Mutating a nanobody against a HalOD1 output domain

The target was a HalOD1 output domain-containing protein from Natrinema.

Target sequence: MTKNENGRIHRFDSIADETPTEAVIRSHASLRDKQPIDLSPLADAIPCNALNALVNTGDEVTVTFTYEGTQTTVHGDGEIVIHEPA

Starting nanobody, numbered sequentially along the chain: QVQLVESGGGLVQAGGSLRLSCAASGRTSSINIIGWFRQAPGKEREIVGAILLKYDVFYYADSVRGRVTISRDYAQNTVYLQMNSLKPEDTAVYYCAADVSDDDSFGNIRGLYDYWGQGTQVTVSS

Predicted structure:
Amino acid sequence: MTKNENGRIHRFDSIADETPTEAVIRSHASLRDKQPIDLSPLADAIPCNALNALVNTGDEVTVTFTYEGTQTTVHGDGEIVIHEPA
Amino acid sequence: QVQLVESGGGLVQAGGSLRLSCAASGRTSSINIIGWFRQAPGKEREIVGAILLKYDVFYYADSVRGRVTISRDYAQNTVYLQMNSLKPEDTAVYYCAADVSDDDSFGNIRGLYDYWGQGTQVTVSS
Repeated sequence: MTKNENGRIHRFDSIADETPTEAVIRSHASLRDKQPIDLSPLADAIPCNALNALVNTGDEVTVTFTYEGTQTTVHGDGEIVIHEPA
Repeated sequence: QVQLVESGGGLVQAGGSLRLSCAASGRTSSINIIGWFRQAPGKEREIVGAILLKYDVFYYADSVRGRVTISRDYAQNTVYLQMNSLKPEDTAVYYCAADVSDDDSFGNIRGLYDYWGQGTQVTVSS
């Protein structure tokens, strides 16, 4: 994965057999060059079962929350978008 | 036990913006989710978006992706639906609804809500 050189938007795709929760954690870890254990608990930003259930119910959804100081958006198609503040 | 009142609807030209309000009263501390729905003439009611109040988690239907923002005012127990770049197909009666539950079971976003407002008409002219 590579950062978007136009600044504040980073896009990631889910991989096979990965839950939305796992994809969010992996994307943030990759963006920050950290291990998942070094990130804040995702459950403090969104209940993990809720994120998985919401995204897995269909392709016509978008879920947005704040995690690791950034707006994180998870799309039903498996794309994850991380917006760094200006 | 929970009452919801929508306001802010009206007539607007295509490309315009409106902000709808959902004012909650009664036992508002029990509210887990506020959802926004719309129903156009001859169509089924559909979700527009929702907020999980405990976490400030926002859910949006793909049909309004990028044009709608939900926000809230804790002091007034009010949730807002900001709609931008309005299109004639956004014409509908808009409702807010409240889910009251003591758990984090969020399958309710698309499910049955316990309380509903009376609706506010939004009409977008071409």

All structures and binding changes described here were predicted by computation, not measured.

The first mutant changed Asp104 to Tyr and Gly107 to Ala in the nanobody's CDR3, and the model predicted improved binding. Tyr104 lay against target Pro47, as Asp104 had, and an aromatic ring may suit that nonpolar neighbour better than a carboxylate. Position 107 made no lasting contact either way, and nanobody Phe106 lost touch with target Ala50. Neither mutation was tested alone, and the pair became the current lead.

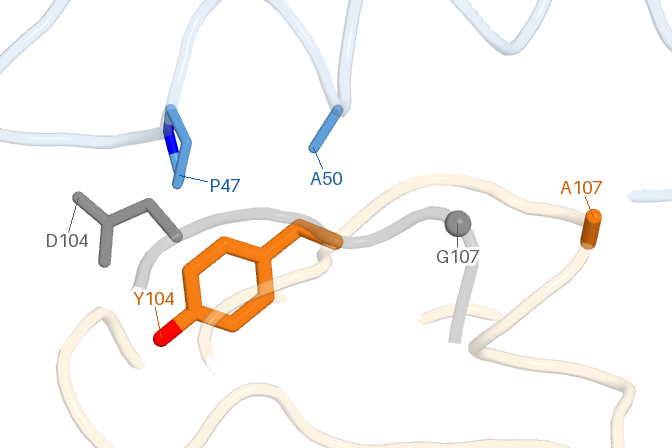
Asp104 to Tyr and Gly107 to Ala near target Pro47 and Ala50, with old side chains gray, new ones orange and target residues blue. Throughout, dashed lines are the polar contacts of just the one model drawn; the text counts only contacts that most of the models share.

For Phe58 to Tyr in CDR2 with Phe106 to Tyr in CDR3, computed binding was weaker. Position 58 kept its backbone hydrogen bond to the strand at target Thr64. Phe106 had rested on target Thr57 and Val61, whereas Tyr106 met Leu54 and Thr57. Both added hydroxyls were discarded.

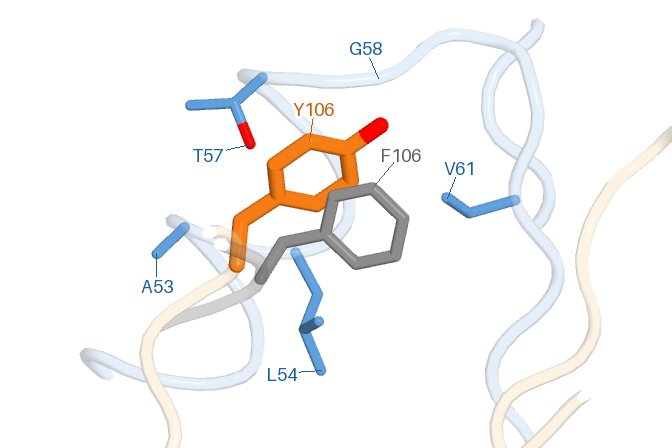
Phe106 to Tyr beside target Leu54, Thr57 and Val61.

Relative to the current lead, combining Phe58 to Glu, Tyr59 to Phe and Phe106 to Tyr made the predicted interaction much weaker. Phe58 had bonded to target Thr64 and Tyr59 had touched target Val63, but the mutant could not be placed reliably, leaving no new contacts to compare.

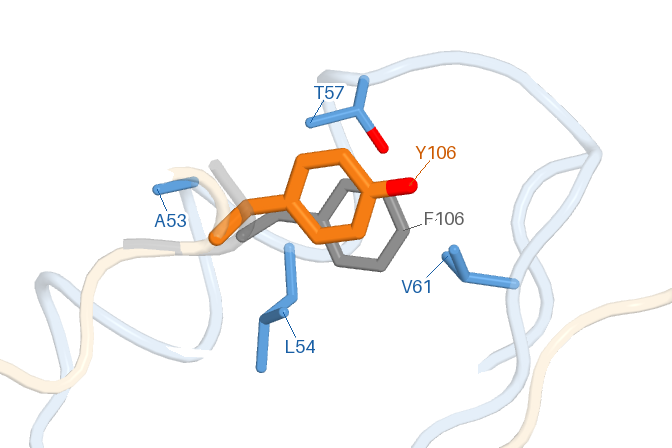
Phe106 to Tyr with target Ala53, Leu54, Thr57 and Val61.

The predicted outcome for Phe58 to Gln with Phe106 to Tyr was a large loss, again without a dependable bound structure. The earlier mutant pairing Tyr58 with Tyr106 had suffered less, suggesting that the ring at 58 mattered even though its hydrogen bond came from the backbone.

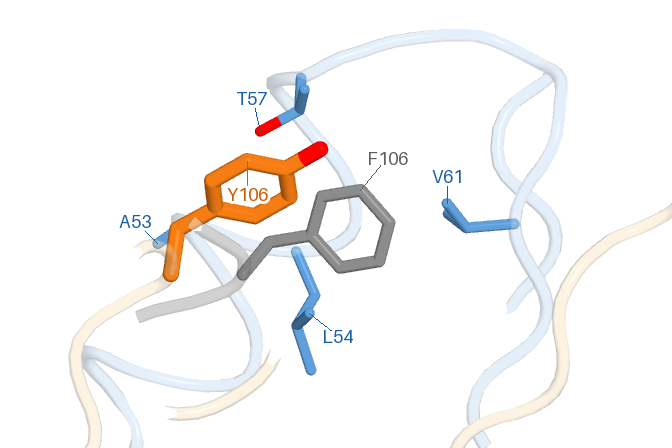
Position 106, as Phe and Tyr, near target Leu54, Thr57 and Val61.

With Phe106 to Tyr alone, modelled binding worsened. The ring traded target Thr57 and Val61 for Leu54, so the hydroxyl perhaps fitted this largely nonpolar patch poorly. This mutation was enough to explain a loss with Tyr58, but not the steeper falls in the mutants carrying Glu58 or Gln58. The lead kept Phe106.

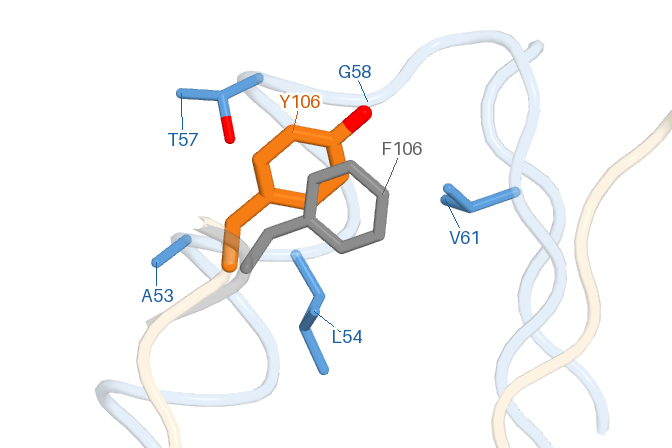
Phe106 to Tyr among target Ala53, Leu54, Thr57, Gly58 and Val61.

For Leu112 to Gly in CDR3, the model predicted greatly improved binding. Neither side chain held a contact with the target. Elsewhere, nanobody Leu52 reached target Leu54, Tyr59 formed a hydrogen bond to target Thr57, and Phe106 regained target Ala50. The effect was presumably indirect, with a small, flexible glycine letting the loops settle differently. This mutant became the current lead.

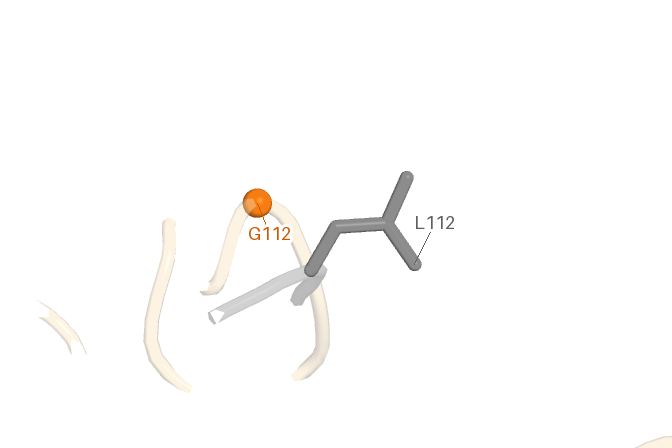
Leu112 to Gly, with no target residue near enough to draw.

Ile109 to Phe, also in CDR3, gave much weaker computed binding. Isoleucine had nestled against Leu54 on a target helix, while the mutant found no convincing placement. The rigid ring may have been the wrong shape for that space.

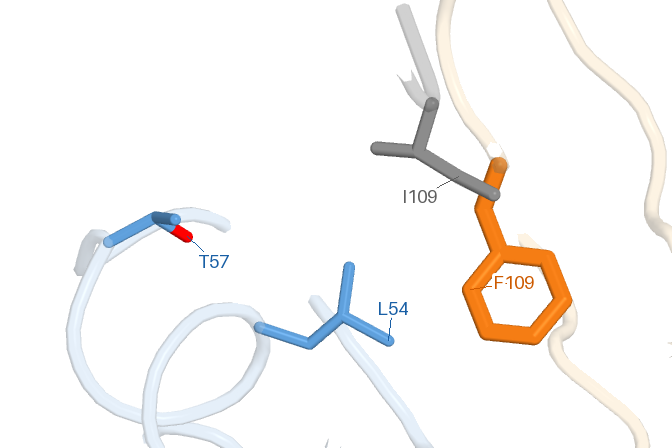
Ile109 to Phe beside target Leu54 and Thr57.

Against the current lead, Phe58 to Ile with Ile109 to Met left the predicted interaction far weaker. Ile58 preserved the backbone bond to target Thr64, and Met109 touched target Ala50 as well as Leu54. However, nanobody Leu52 moved from target Leu54 to Pro47, and Tyr59 gave up target Val61 and its Thr57 hydrogen bond for Val63. The new contacts apparently did not pay for the rearrangement.

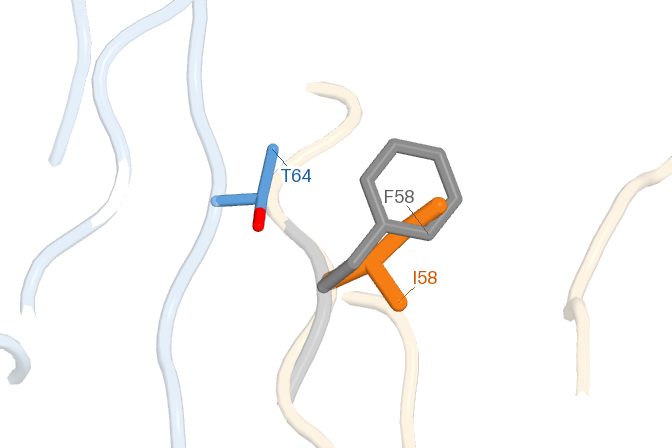
Phe58 to Ile next to target Thr64.

For Tyr55 to Glu and Phe58 to Ser in CDR2, together with Tyr104 to Met, the expected result was a heavy loss. No trustworthy complex emerged. Three rings disappeared at once, including that of Tyr55 on target Pro47, although Tyr104 by then only grazed target Asn49. Their separate costs could not be untangled.

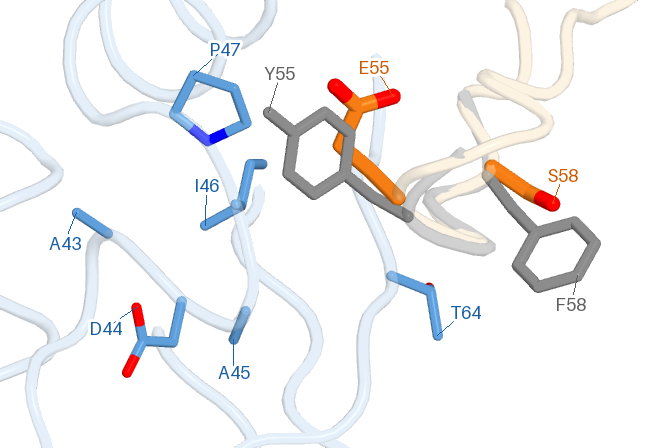
Tyr55 to Glu and Phe58 to Ser near target Asp44, Ile46, Pro47 and Thr64.

With Ile109 to Val, modelled binding worsened sharply. Valine still touched target Leu54, but nanobody Leu52 no longer did, and Tyr59 and Arg110 lost their hydrogen bonds to target Thr57. New contacts, including a salt bridge from framework Arg65 to target Asp77, did not compensate. Since both larger and smaller replacements had fared badly, position 109 seemed to need isoleucine's particular shape, and the lead retained it.

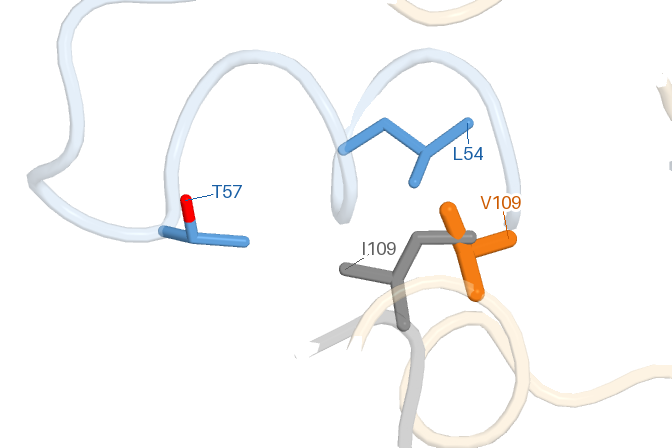
Ile109 to Val beside target Leu54 and Thr57.

For Val57 to Leu and Tyr59 to Trp in CDR2, plus Arg110 to Val in CDR3, the model predicted improved binding. Val57 had touched only target Ile46, while the longer leucine also reached Val63 and Phe65. Trp59 kept target Leu54 and Val61, added Val63, and exchanged the hydrogen bond to Thr57 for one to the Leu54 backbone. Val110 gave up arginine's hold on target Thr57. Fuller hydrophobic packing plausibly outweighed that loss, though no mutation could be credited alone. All three entered the current lead.

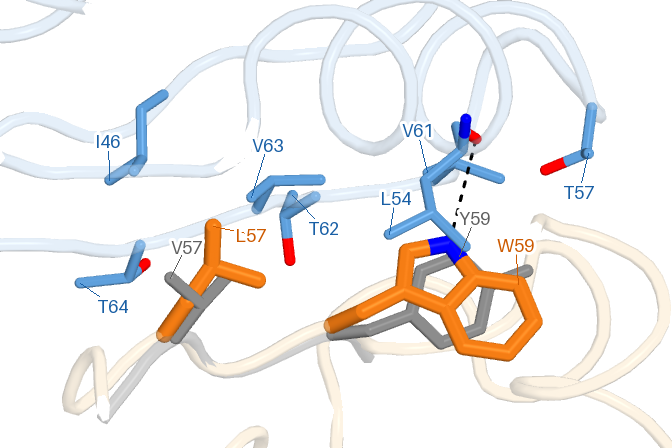
Val57 to Leu and Tyr59 to Trp among target Ile46, Leu54, Thr57, Val61 and Val63.

Computed binding for Tyr55 to Leu, Leu57 to Met and Phe58 to Ile was much weaker. Met57 extended its reach to target Pro47 and Leu51, but Leu55 lost target Ile46, and Ile58 kept only the backbone bond to target Thr64, without the packing that Phe58 had supplied. Aliphatic side chains seemed poor substitutes for the two rings, and the lead was unchanged.

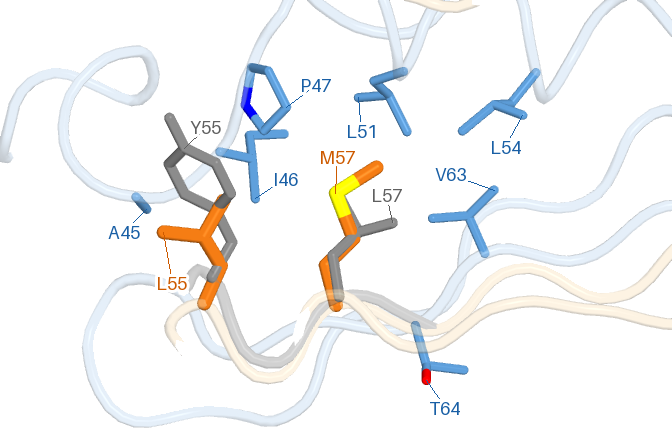
Tyr55 to Leu and Leu57 to Met near target Ile46, Pro47, Leu51 and Val63.

Compared with the current lead, Tyr55 to Arg with Leu57 to Ile made the predicted interaction far weaker, and the binding position was uncertain. The original pair had covered target Ile46, Pro47, Val63 and Phe65. Either a charge on this greasy surface or isoleucine's different branching could have been responsible.

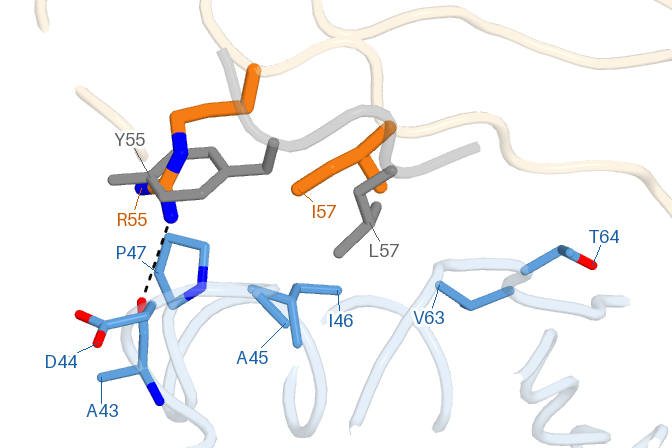
Tyr55 to Arg and Leu57 to Ile near target Ile46, Pro47 and Val63.

The predicted outcome for Leu57 to Gln, Phe58 to Ile and Phe106 to Trp was a large loss, with no reliable structure to inspect. The mutant put a polar amide where leucine had met hydrophobic residues, removed the ring beside target Thr64, and enlarged the one that had sat on target Ala53, Leu54 and Thr57. Any of these might have hurt.

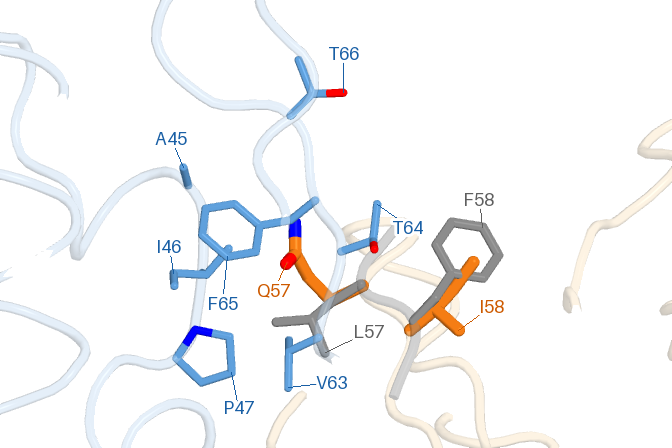
Leu57 to Gln and Phe58 to Ile near target Ile46, Val63, Thr64 and Phe65.

With Tyr55 to Gln and Phe106 to Arg, modelled binding worsened greatly, and the nanobody again lacked a credible placement. Polar side chains had replaced the rings over target Ile46 and Pro47 and over the helix at Leu54, probably removing useful nonpolar packing.

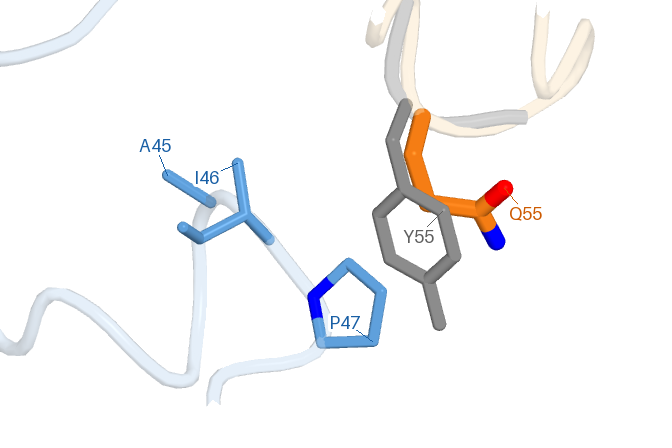
Tyr55 to Gln beside target Ala45, Ile46 and Pro47.

For Tyr55 to Phe with Trp59 to Tyr, the model predicted improved binding. Phe55 kept target Ile46 and Pro47, so the hydroxyl appeared dispensable. The restored Tyr59 stayed on target Leu54 and Val61 but lacked tryptophan's hydrogen bond and its contact with Val63. The contacts did not explain the gain. Both mutations were kept.

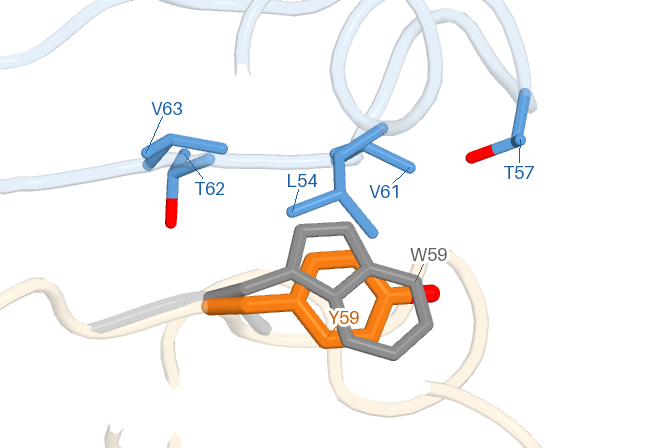
Trp59 to Tyr among target Leu54, Thr57, Val61 and Val63.

That mutant was the best overall, with a confidently modelled interface and far better predicted binding than the starting nanobody. It carried Tyr55 to Phe, Val57 to Leu, Asp104 to Tyr, Gly107 to Ala, Arg110 to Val and Leu112 to Gly.

Final sequence: QVQLVESGGGLVQAGGSLRLSCAASGRTSSINIIGWFRQAPGKEREIVGAILLKFDLFYYADSVRGRVTISRDYAQNTVYLQMNSLKPEDTAVYYCAADVSDDYSFANIVGGYDYWGQGTQVTVSS

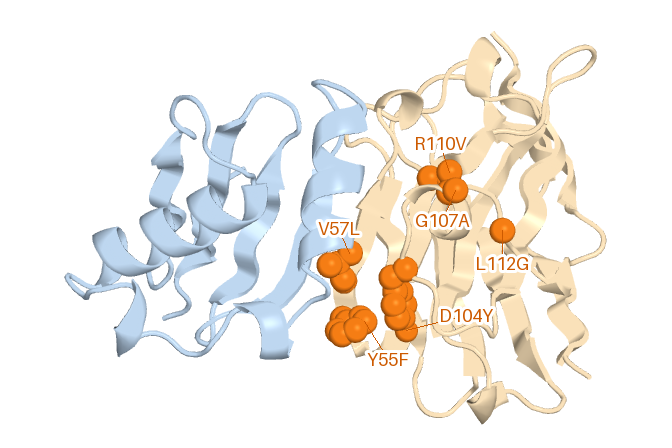
The final complex, with the target pale blue, the nanobody pale orange and side chains that differ from the start as orange spheres.

The predictions favored a binder that paired its backbone with the target's strand, through Phe58 to target Thr64 and framework Tyr60 to target Thr62, while covering the adjacent nonpolar surface. They favored Phe at 55 over target Ile46 and Pro47, Leu at 57 against target Ile46, Val63 and Phe65, and aromatic rings at 58 and 59, the latter on target Leu54 and Val61. In CDR3, they favored Phe106 and Ile109 against the helix at target Leu54, and Gly at 112 away from the contact surface. Tyr104 on target Pro47 was supported only as part of a pair.

The clearest things to avoid, by prediction, were replacing Ile109, even with Val, and adding a hydroxyl at 106. Mutants that lost the ring at 55 or 58, or made 57 polar, also did badly, although those mutations always came with others.